The binder covers a mixed surface on its target: a greasy strip along one edge strand, and beside it a helical face studded with positive charge. The target is a RelE/ParE family toxin from Pseudomonadota, the toxin half of a bacterial toxin-antitoxin pair. The binder is a 64-residue minibinder. All structures and effects described here are computed from models and their interfaces; none has been measured at the bench.

Target sequence: MTDANPYKLRIPDELASFIRKLHPRIKKHVRYAFETILEDPYSGKALKDELEGLRTFRIKRYRVIYRINKKCSELEIVALGPRKNIYEDTFRIISK

On the target's strands, Leu9, Ile11 and Ile77 offer greasy contacts, with Arg10 and Glu76 nearby. Pro12 and Asp13 lead into the helices, where Ala16, Ile19 and Phe34 add more greasy surface. Arg20, Lys27, Lys28 and Arg31 bring positive charge, and Glu35 a negative one. The binder meets this surface mainly with strands 2, 3 and 4, the loop after strand 2, and the start of its helix.

Starting binder sequence, the first parent sequence: MEILFTYKNRTIYAVGIRFVGEKSGKLYYNWDIYVDGDEDNPLYLFMTPSEMKDYIFKEIDKWQ

Structure prediction before any mutation:
């Protein structure tokens, strides 16, 4: 009997570099967010309009923006950053 | 991933969440690191397993 989580996490390489440099206090919160999202991918709030298909997970003043890829059993981290900039930044990322 | 190892008589317990880099395919791990069972003061790292061990060795060397 397997009890492994079926979802695999994917992340932009630039975002991985960003997380590596965060203040330890923020890293603690980011770890909690990843644990929660991995355990329950629908725990974040579904976004609307231009950002439809994405979800946001709140962690203090930060947001983790991600997408659930059910077909591939993957969780794609799209963006992470302060709440005031994140939705605009996310729109730029997905619009290219 | 869980790794248990010792260095200079300290016990290191590392618990990592694996991520795959979208372009690189590189395996990053979000690490919670506990030294000598100190659950109140974990270290938080985001790097490969070998980078993590090198970081921990250097940190412990500073304590000597």
């Amino acid at each position: 009997m397997t009890d492994a989580n079926p979802y695999k996490l994917r992340i932009p390489d630039e975002l991985a570099s960003f997380i590596r440099k965060l203040h330890p206090r923020i890293k603690k919160h980011v770890r909690y967010a990843f644990e929660t999202i991995l355990e329950d991918p629908y725990s974040g709030k579904a976004l609307k309009d231009e950002l439809e298909g994405l979800r946001t997970f709140r962690i203090k003043r930060y947001r983790v923006i991600y997408r659930i890829n059910k077909k591939c059993s993957e969780l794609e981290i799209v963006a992470l950053g302060p709440r005031k900039n994140i939705y605009e930044d996310t729109f730029r990322i997905i619009s290219k | 991933m869980e790794i248990l190892f010792t260095y200079k008589n300290r016990t290191i317990y590392a618990v990592g969440i694996r991520f795959v880099g979208e372009k690189s395919g590189k395996l990053y791990y979000n690490w919670d690191i506990y030294v000598d069972g100190d659950e109140d003061n974990p270290l938080y790292l985001f790097m490969t397993p070998s980078e993590m061990k090198d970081y921990i060795f250097k940190e412990i060397d500073k304590w000597q």

## Variant 1: positions 18, 22 and 23

What do Arg18Ile on strand 2 and Glu22Asp and Lys23Asn in the loop after it do together?

Prediction: this variant is expected to reduce affinity greatly, so the parent sequence stays. In the parent, Arg18 only grazes the target's Leu9. Glu22 lies against Arg10, Ile11 and Pro12 and shares a backbone-to-backbone hydrogen bond with Ile11, while the backbone of Lys23 hydrogen-bonds to Asp13. The variant has no dependable modelled placement, so its new contacts can't be read. The shorter Asp22 may fill its site less well, but three substitutions came together and none can be singled out.

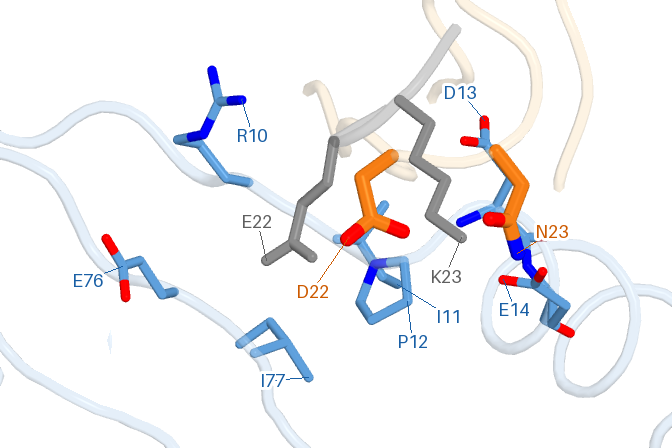
Glu22Asp and Lys23Asn, with new side chains in orange and old ones in gray, laid onto the parent's pose beside the target's Arg10, Ile11, Pro12 and Asp13 in blue. These views use one predicted model apiece and draw its polar contacts as dashes; the description keeps to bonds found in a majority of the models.

## Variant 2: positions 18 and 30

How does the design respond to Arg18Glu on strand 2 combined with Asn30Asp on strand 3?

Prediction: the pair is predicted to improve binding, and both substitutions carry forward into the new parent sequence. Residue 18 merely grazes Leu9 before and after. At position 30, Asn used both its backbone and its side chain to hydrogen-bond with the target's Arg31. Asp keeps the backbone bond, adds a salt bridge with Arg31 and also touches Phe34. A negative charge facing a positive one is a likely reason for the gain, though the pair was not tested separately.

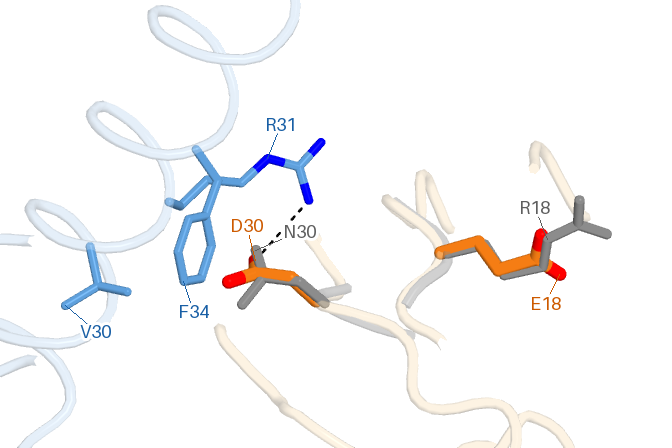
Asn30Asp and Arg18Glu, with the target's Val30, Arg31 and Phe34.

## Variant 3: position 46

Can Phe46 on strand 4 be swapped for a smaller greasy residue, as in Phe46Ile?

Prediction: the substitution is expected to cost a great deal of affinity, and the parent sequence is kept. Phe46 rests against the target's Ala16 and Ile19. With Ile the model no longer settles on a trustworthy pose. Since this is a single substitution, the loss belongs to it alone. Ile is still greasy, so the likely problem is the loss of the ring's size and aromatic surface.

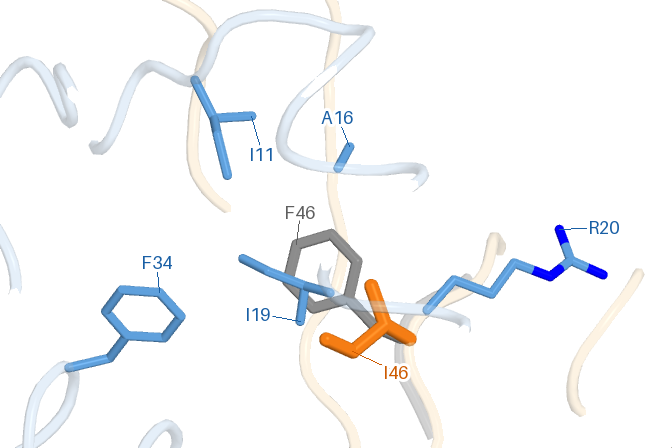
Phe46Ile laid onto the parent's pose, near the target's Ala16, Ile19 and Arg20.

## Variant 4: positions 21, 44 and 46

What if Phe46Ile is joined by Gly21Asp on strand 2 and Tyr44Lys on strand 4?

Prediction: binding is predicted to be severely impaired, and nothing is carried forward. Gly21 lightly touches Ile11 and Asp13, Tyr44 lies over Lys27 and Lys28, and Phe46 covers Ala16 and Ile19. The variant's own contacts are too uncertain to describe. Phe46Ile is already costly by itself, and the other two substitutions place like charges together: Asp21 near Asp13, and Lys44 near two lysines. How much each of those adds is unknown.

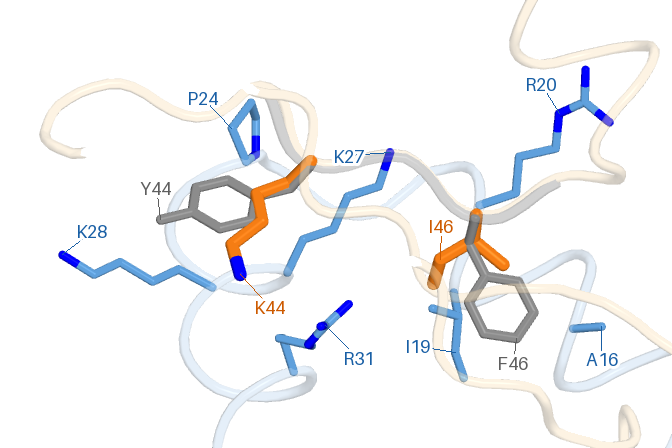
Phe46Ile and Tyr44Lys laid onto the parent's pose, with the target's Ala16, Ile19, Lys27 and Lys28.

## Variant 5: position 47

Met47 sits in the loop between strand 4 and the helix. What does Met47Glu do there?

Prediction: the variant is expected to reduce affinity, by a plain rather than a drastic margin, so the parent sequence remains. Met47 rests on the target's Arg20. Glu47 keeps that contact and gains a salt bridge with the same arginine, while Phe46 also comes to touch it. On contacts alone this looks like an improvement, so they do not explain the result. It is a useful warning that a new salt bridge need not pay for itself.

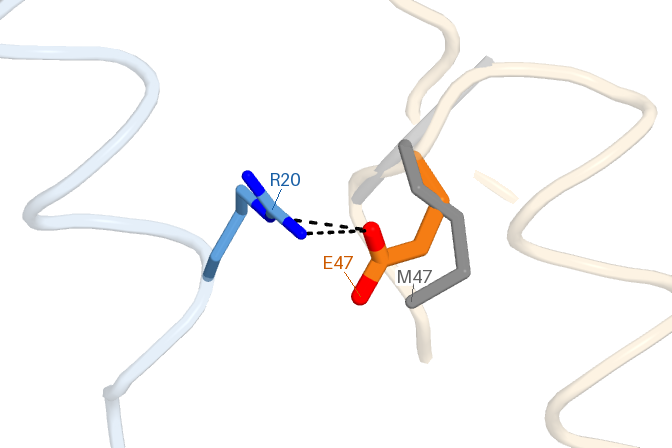
Met47Glu beside the target's Arg20.

## Variant 6: positions 17 and 24

What follows from Ile17Val on strand 2 together with Ser24Asp in the loop?

Prediction: a large loss of affinity is expected, and the parent sequence stands. Ile17 lies against the target's Arg31 and Glu35. Ser24 holds Asp13 twice, through a backbone hydrogen bond and a side-chain one. No reliable pose emerges for the variant. Asp24 would set a negative charge near the negative Asp13, which is a plausible cause, but the slightly smaller Val17 could contribute too.

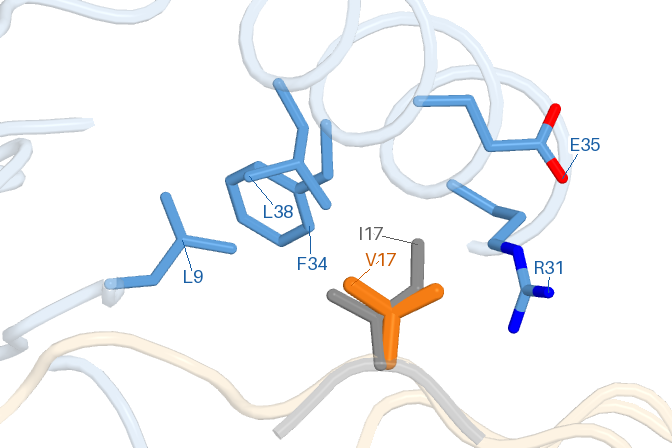
Ile17Val laid onto the parent's pose, with the target's Arg31, Phe34 and Glu35.

## Variant 7: position 32

Asp32 is on strand 3. What happens when its charge is reversed, as in Asp32Lys?

Prediction: the substitution is predicted to improve binding, and Lys32 joins the parent sequence. Asp32 made a salt bridge with the target's Arg31 but also sat close to Glu35, which carries the same charge. Lys32 touches both residues only lightly, while Tyr44 now reaches Arg31. Relief from the clash of charge with Glu35 probably outweighs the lost salt bridge, especially as Asp30 still pairs with Arg31.

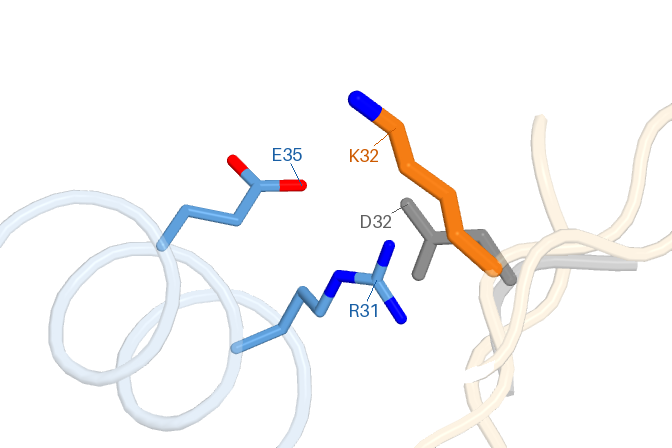
Asp32Lys between the target's Arg31 and Glu35.

## Variant 8: positions 30 and 32

Now Asp30Glu and Lys32Asp are made together on strand 3. Does the longer acid at 30 work alongside Asp at 32?

Prediction: this variant is expected to weaken binding greatly, and neither substitution is kept. Glu30 retains its backbone hydrogen bond to Arg31 and its contact with Phe34, and its side chain hydrogen-bonds to the backbone of Arg31, but the salt bridge Asp30 made is gone. Asp32 regains its own salt bridge with Arg31 and, with it, the uneasy closeness to Glu35. Phe19 also loses touch with Ile77. The returning like charge probably hurts, though the two changes can't be separated.

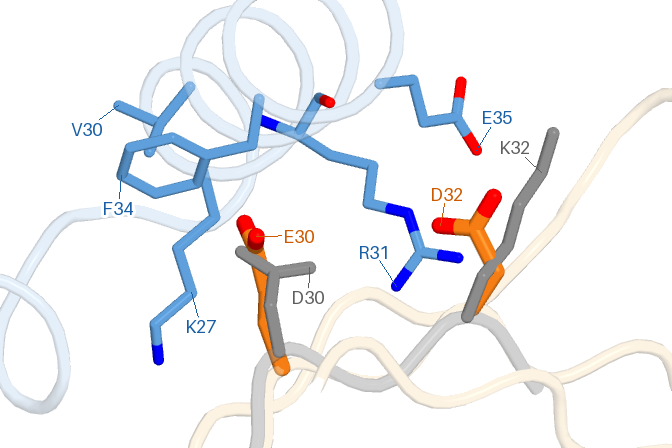
Asp30Glu and Lys32Asp, with the target's Arg31, Phe34 and Glu35.

## Variant 9: positions 16, 19 and 44

How does the interface take Gly16Leu and Phe19His on strand 2, plus Tyr44His on strand 4?

Prediction: affinity is expected to fall sharply, leaving the parent sequence unchanged. Gly16 brushes Arg31. Phe19 is buried among Leu9, Ile11, Phe34 and Ile77, and Tyr44 covers Lys27, Lys28 and Arg31. The modelled complex loses its definition, so no replacement contacts can be given. Putting the more polar His into Phe19's greasy surroundings is a likely source of trouble, but not a proven one in a triple change.

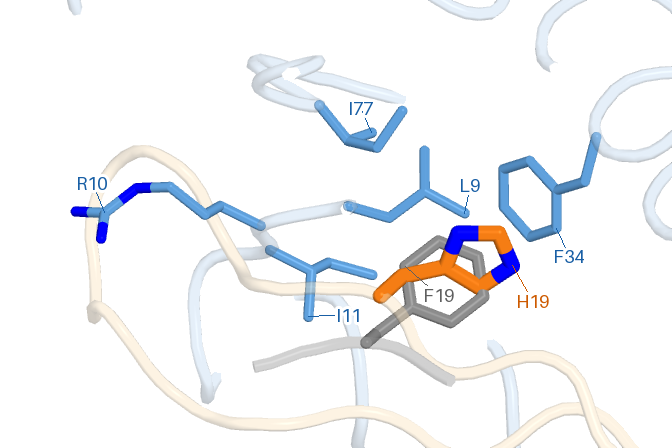
Phe19His laid onto the parent's pose, among the target's Leu9, Ile11, Phe34 and Ile77.

## Variant 10: position 13

Does Tyr13Lys, near the start of strand 2, matter to the target?

Prediction: affinity is expected to stay about the same, and the parent sequence is retained. Neither Tyr13 nor Lys13 has a lasting contact with the target. With nothing to gain or lose at the interface, a neutral result makes sense.

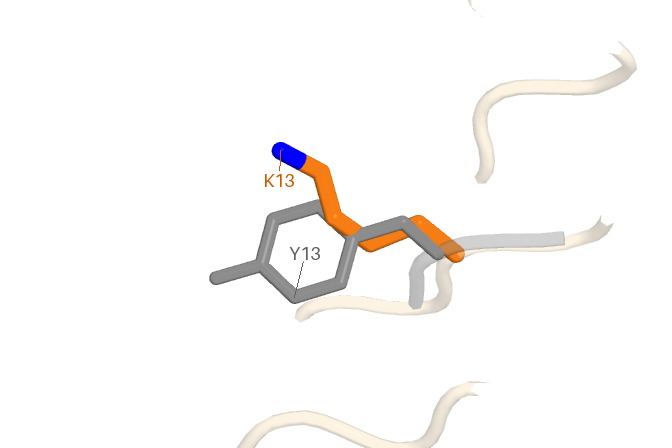
Tyr13Lys, with no target residue close enough to be drawn.

## Variant 11: position 9

Asn9 lies in an early loop. What is the effect of Asn9Gly?

Prediction: no real change in binding is predicted, so the parent sequence continues as it is. Position 9 makes no steady contact with the target with either residue. Like position 13, it appears to lie outside the working interface.

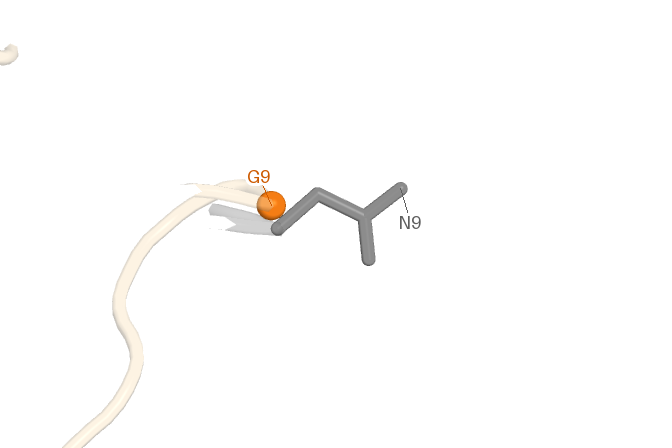
Asn9Gly, where no target residue is near enough to be drawn.

## Variant 12: positions 24 and 30

What becomes of the design with Ser24Ala in the loop and Asp30Asn on strand 3?

Prediction: the two together are predicted to impair binding badly, and the parent sequence is kept. Ser24 gives Asp13 a side-chain hydrogen bond as well as a backbone one, and Ala has no polar group to replace the first. Asp30 forms a salt bridge with Arg31, which uncharged Asn cannot do. Both losses are plausible causes, but the variant's pose is unclear and the blame can't be divided.

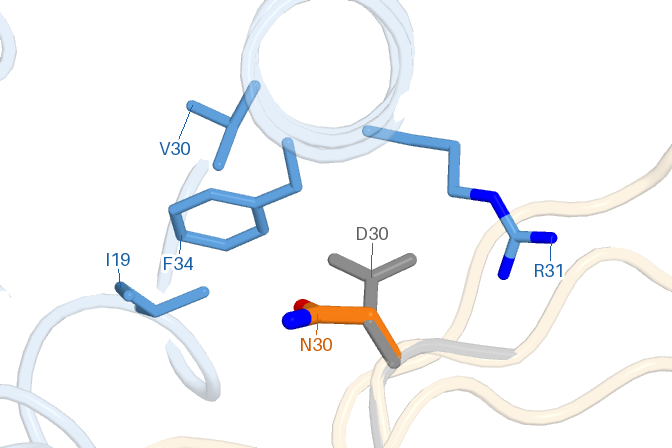
Asp30Asn laid onto the parent's pose, with the target's Arg31 and Phe34.

## Variant 13: positions 18 and 24

Would Asn suit both sites, as Glu18Asn on strand 2 and Ser24Asn in the loop?

Prediction: a steep drop in affinity is expected, and neither Asn is carried forward. Glu18 has only a slight contact with Leu9, whereas Ser24 hydrogen-bonds to Asp13 through backbone and side chain. The new arrangement can't be modelled with confidence. The bulkier Asn24 may disturb the Asp13 contact, but a share from position 18 can't be excluded.

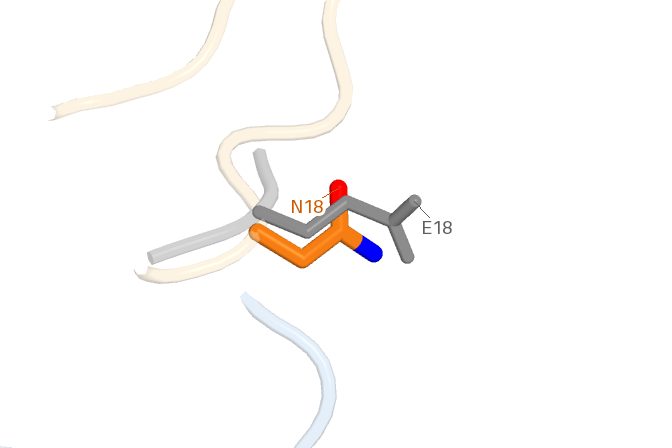
Glu18Asn laid onto the parent's pose, with no target residue close enough to be drawn.

## Variant 14: positions 22, 44 and 46

What do Glu22Asn in the loop and Tyr44Thr and Phe46Asn on strand 4 do as a set?

Prediction: the set is expected to reduce affinity heavily, and the parent sequence holds. Glu22 touches Arg10, Ile11 and Pro12 and pairs backbone to backbone with Ile11, though it sits near the like-charged Glu76. Tyr44 covers Lys27, Lys28 and Arg31, and Phe46 covers Ala16 and Ile19. The model offers no firm replacement for these contacts. Losing two aromatic rings at once is the likeliest reason, given how poorly Phe46Ile fares alone.

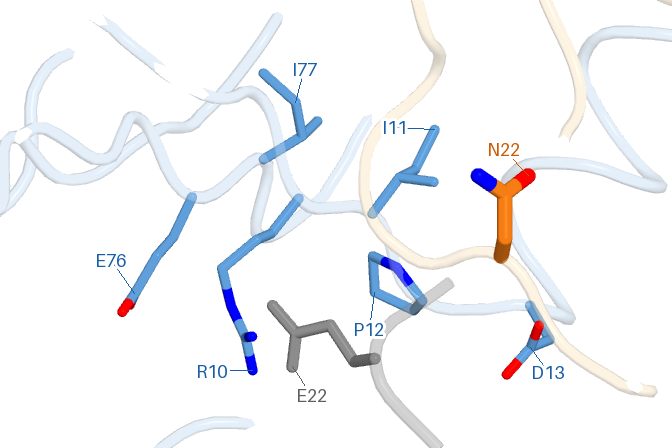
Glu22Asn laid onto the parent's pose, near the target's Arg10, Ile11, Pro12 and Glu76.

## Variant 15: positions 19, 21 and 51

Phe19Ile and Gly21Phe fall on strand 2, and Glu51Lys on the helix. How do they fare together?

Prediction: binding is predicted to suffer a large loss, and all three are dropped. Ile19 keeps Leu9, Ile11 and Phe34 but loses Ile77. Phe21 gains contact with Asp13 and Ala16, yet Glu22 gives up Ile11 and Pro12 as packing partners and Tyr28 loses its hydrogen bond to Asp13. Lys51 no longer has the salt bridge that Glu51 made with Arg20, as expected when two positive charges face each other. Phe46 gains Arg20, which evidently doesn't compensate. No single substitution can be held responsible.

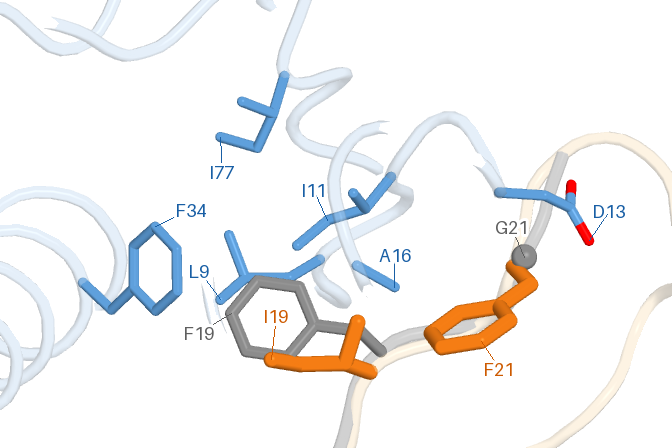
Phe19Ile and Gly21Phe, with the target's Leu9, Ile11, Asp13, Ala16 and Ile77.

## Variant 16: positions 28 and 44

What happens when two tyrosines are replaced, by Tyr28Ala on strand 3 and Tyr44Lys on strand 4?

Prediction: affinity is expected to drop severely, so both tyrosines stay in the parent sequence. Tyr28 touches Ile11 and Ala16 and hydrogen-bonds to Asp13; Ala is too small and too plain to do the same. Tyr44 lies against Lys27, Lys28 and Arg31, where Lys would add another positive charge. Either could explain the loss, and the uncertain pose doesn't help decide.

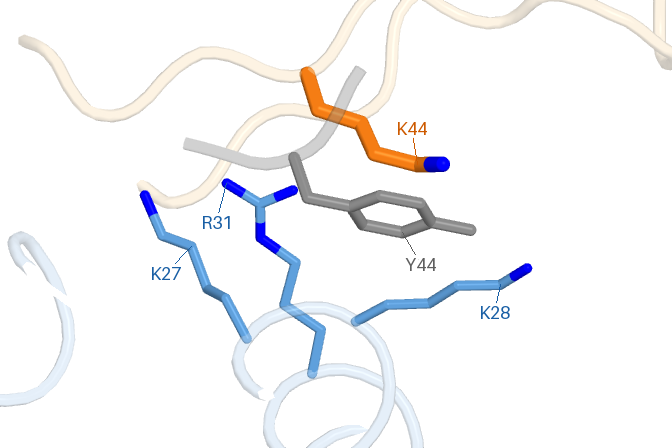
Tyr44Lys, facing the target's Lys27, Lys28 and Arg31.

## Variant 17: positions 13, 17 and 59

What does the set of Tyr13Lys and Ile17Leu on strand 2 and Glu59Leu on the helix do?

Prediction: the variant is predicted to improve binding, and all three substitutions enter the parent sequence. Positions 13 and 59 have no steady target contact before or after. Leu17 keeps Arg31 and Phe34 but gives up Glu35. Elsewhere, Glu22 gains a salt bridge with Arg10, Lys32 gains one with Glu35, and Tyr28 touches Asp13, while Asp30 loses Phe34. Tyr13Lys is neutral alone, so the gain more likely comes from Ile17Leu, Glu59Leu or both. The contacts don't say which.

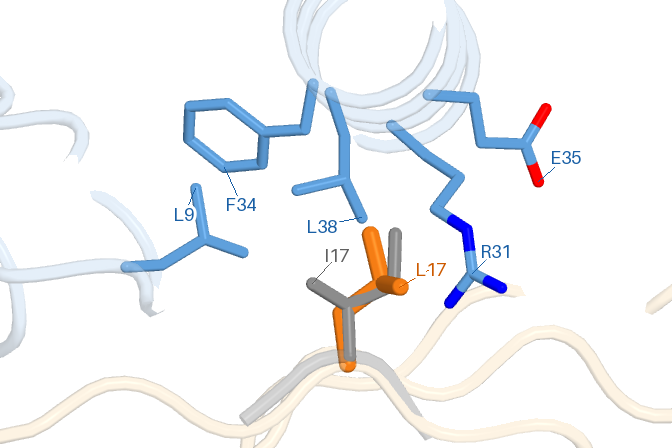
Ile17Leu, with the target's Arg31, Phe34 and Glu35.

## Variant 18: positions 31, 32 and 45

How does the design respond to Trp31Tyr and Lys32Glu on strand 3 with Leu45Gln on strand 4?

Prediction: the trio is expected to reduce affinity greatly, and the parent sequence is unchanged. Residue 31 grazes the target's Arg31 either way. Gln45 gains a hydrogen bond to Lys27, and Leu17 regains Glu35. Against that, Glu32 trades a salt bridge with Glu35 for a like charge beside it, and Tyr28 loses contact with Ile11 and Asp13. The charge reversal at 32 is the likeliest culprit, though the other two changes may share in it.

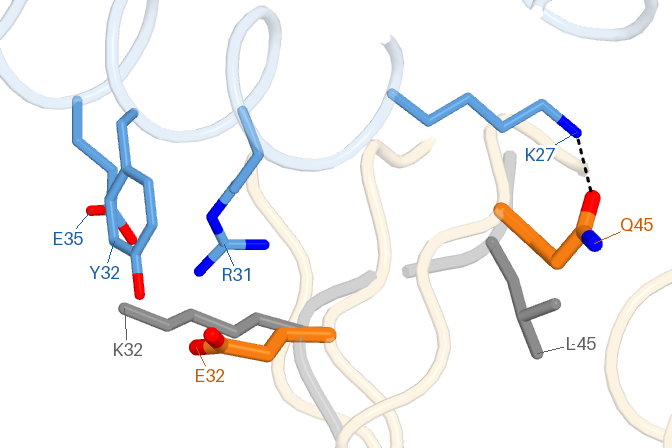
Lys32Glu and Leu45Gln, with the target's Lys27, Arg31 and Glu35.

## The design that results

The best design overall is variant 17, expected to bind far more strongly than the starting sequence. It carries Tyr13Lys, Ile17Leu, Arg18Glu, Asn30Asp, Asp32Lys and Glu59Leu.

Final binder sequence: MEILFTYKNRTIKAVGLEFVGEKSGKLYYDWKIYVDGDEDNPLYLFMTPSEMKDYIFKLIDKWQ

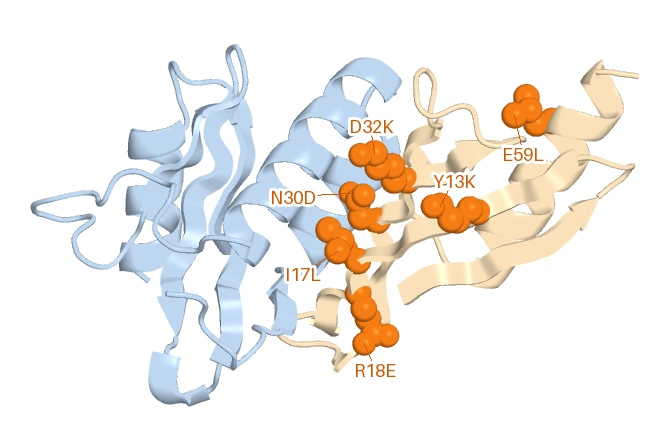
The whole final complex, target in pale blue and binder in pale orange, with the side chains that differ from the start as orange spheres.

## What this target wants from a binder

The predictions favor large aromatic residues over the target's greasy patches. Phe46 has the firmest support, since Phe46Ile fails alone. Phe19, Tyr28 and Tyr44 also look important, although they were only replaced in combinations. Tyr44 lies on a positively charged patch, a poor place for another positive charge.

Charge has to be matched residue by residue. Asp30 suits Arg31, and neither Asn nor Glu does as well there in the combinations tried. Position 32 favors Lys, close to Glu35; both variants that return an acid there are predicted to do much worse. Glu51 pairs with Arg20, yet adding a second acid through Met47Glu is expected to hurt.

In the loop, the predictions favor keeping Ser24 against Asp13: Asp, Ala and Asn all appear in losing variants, though always with a partner. Glu22 likewise seems best left alone. At position 17 a greasy side chain fits, with Leu in the best design. Positions 9 and 13 tolerate change, which makes them poor places to look for affinity.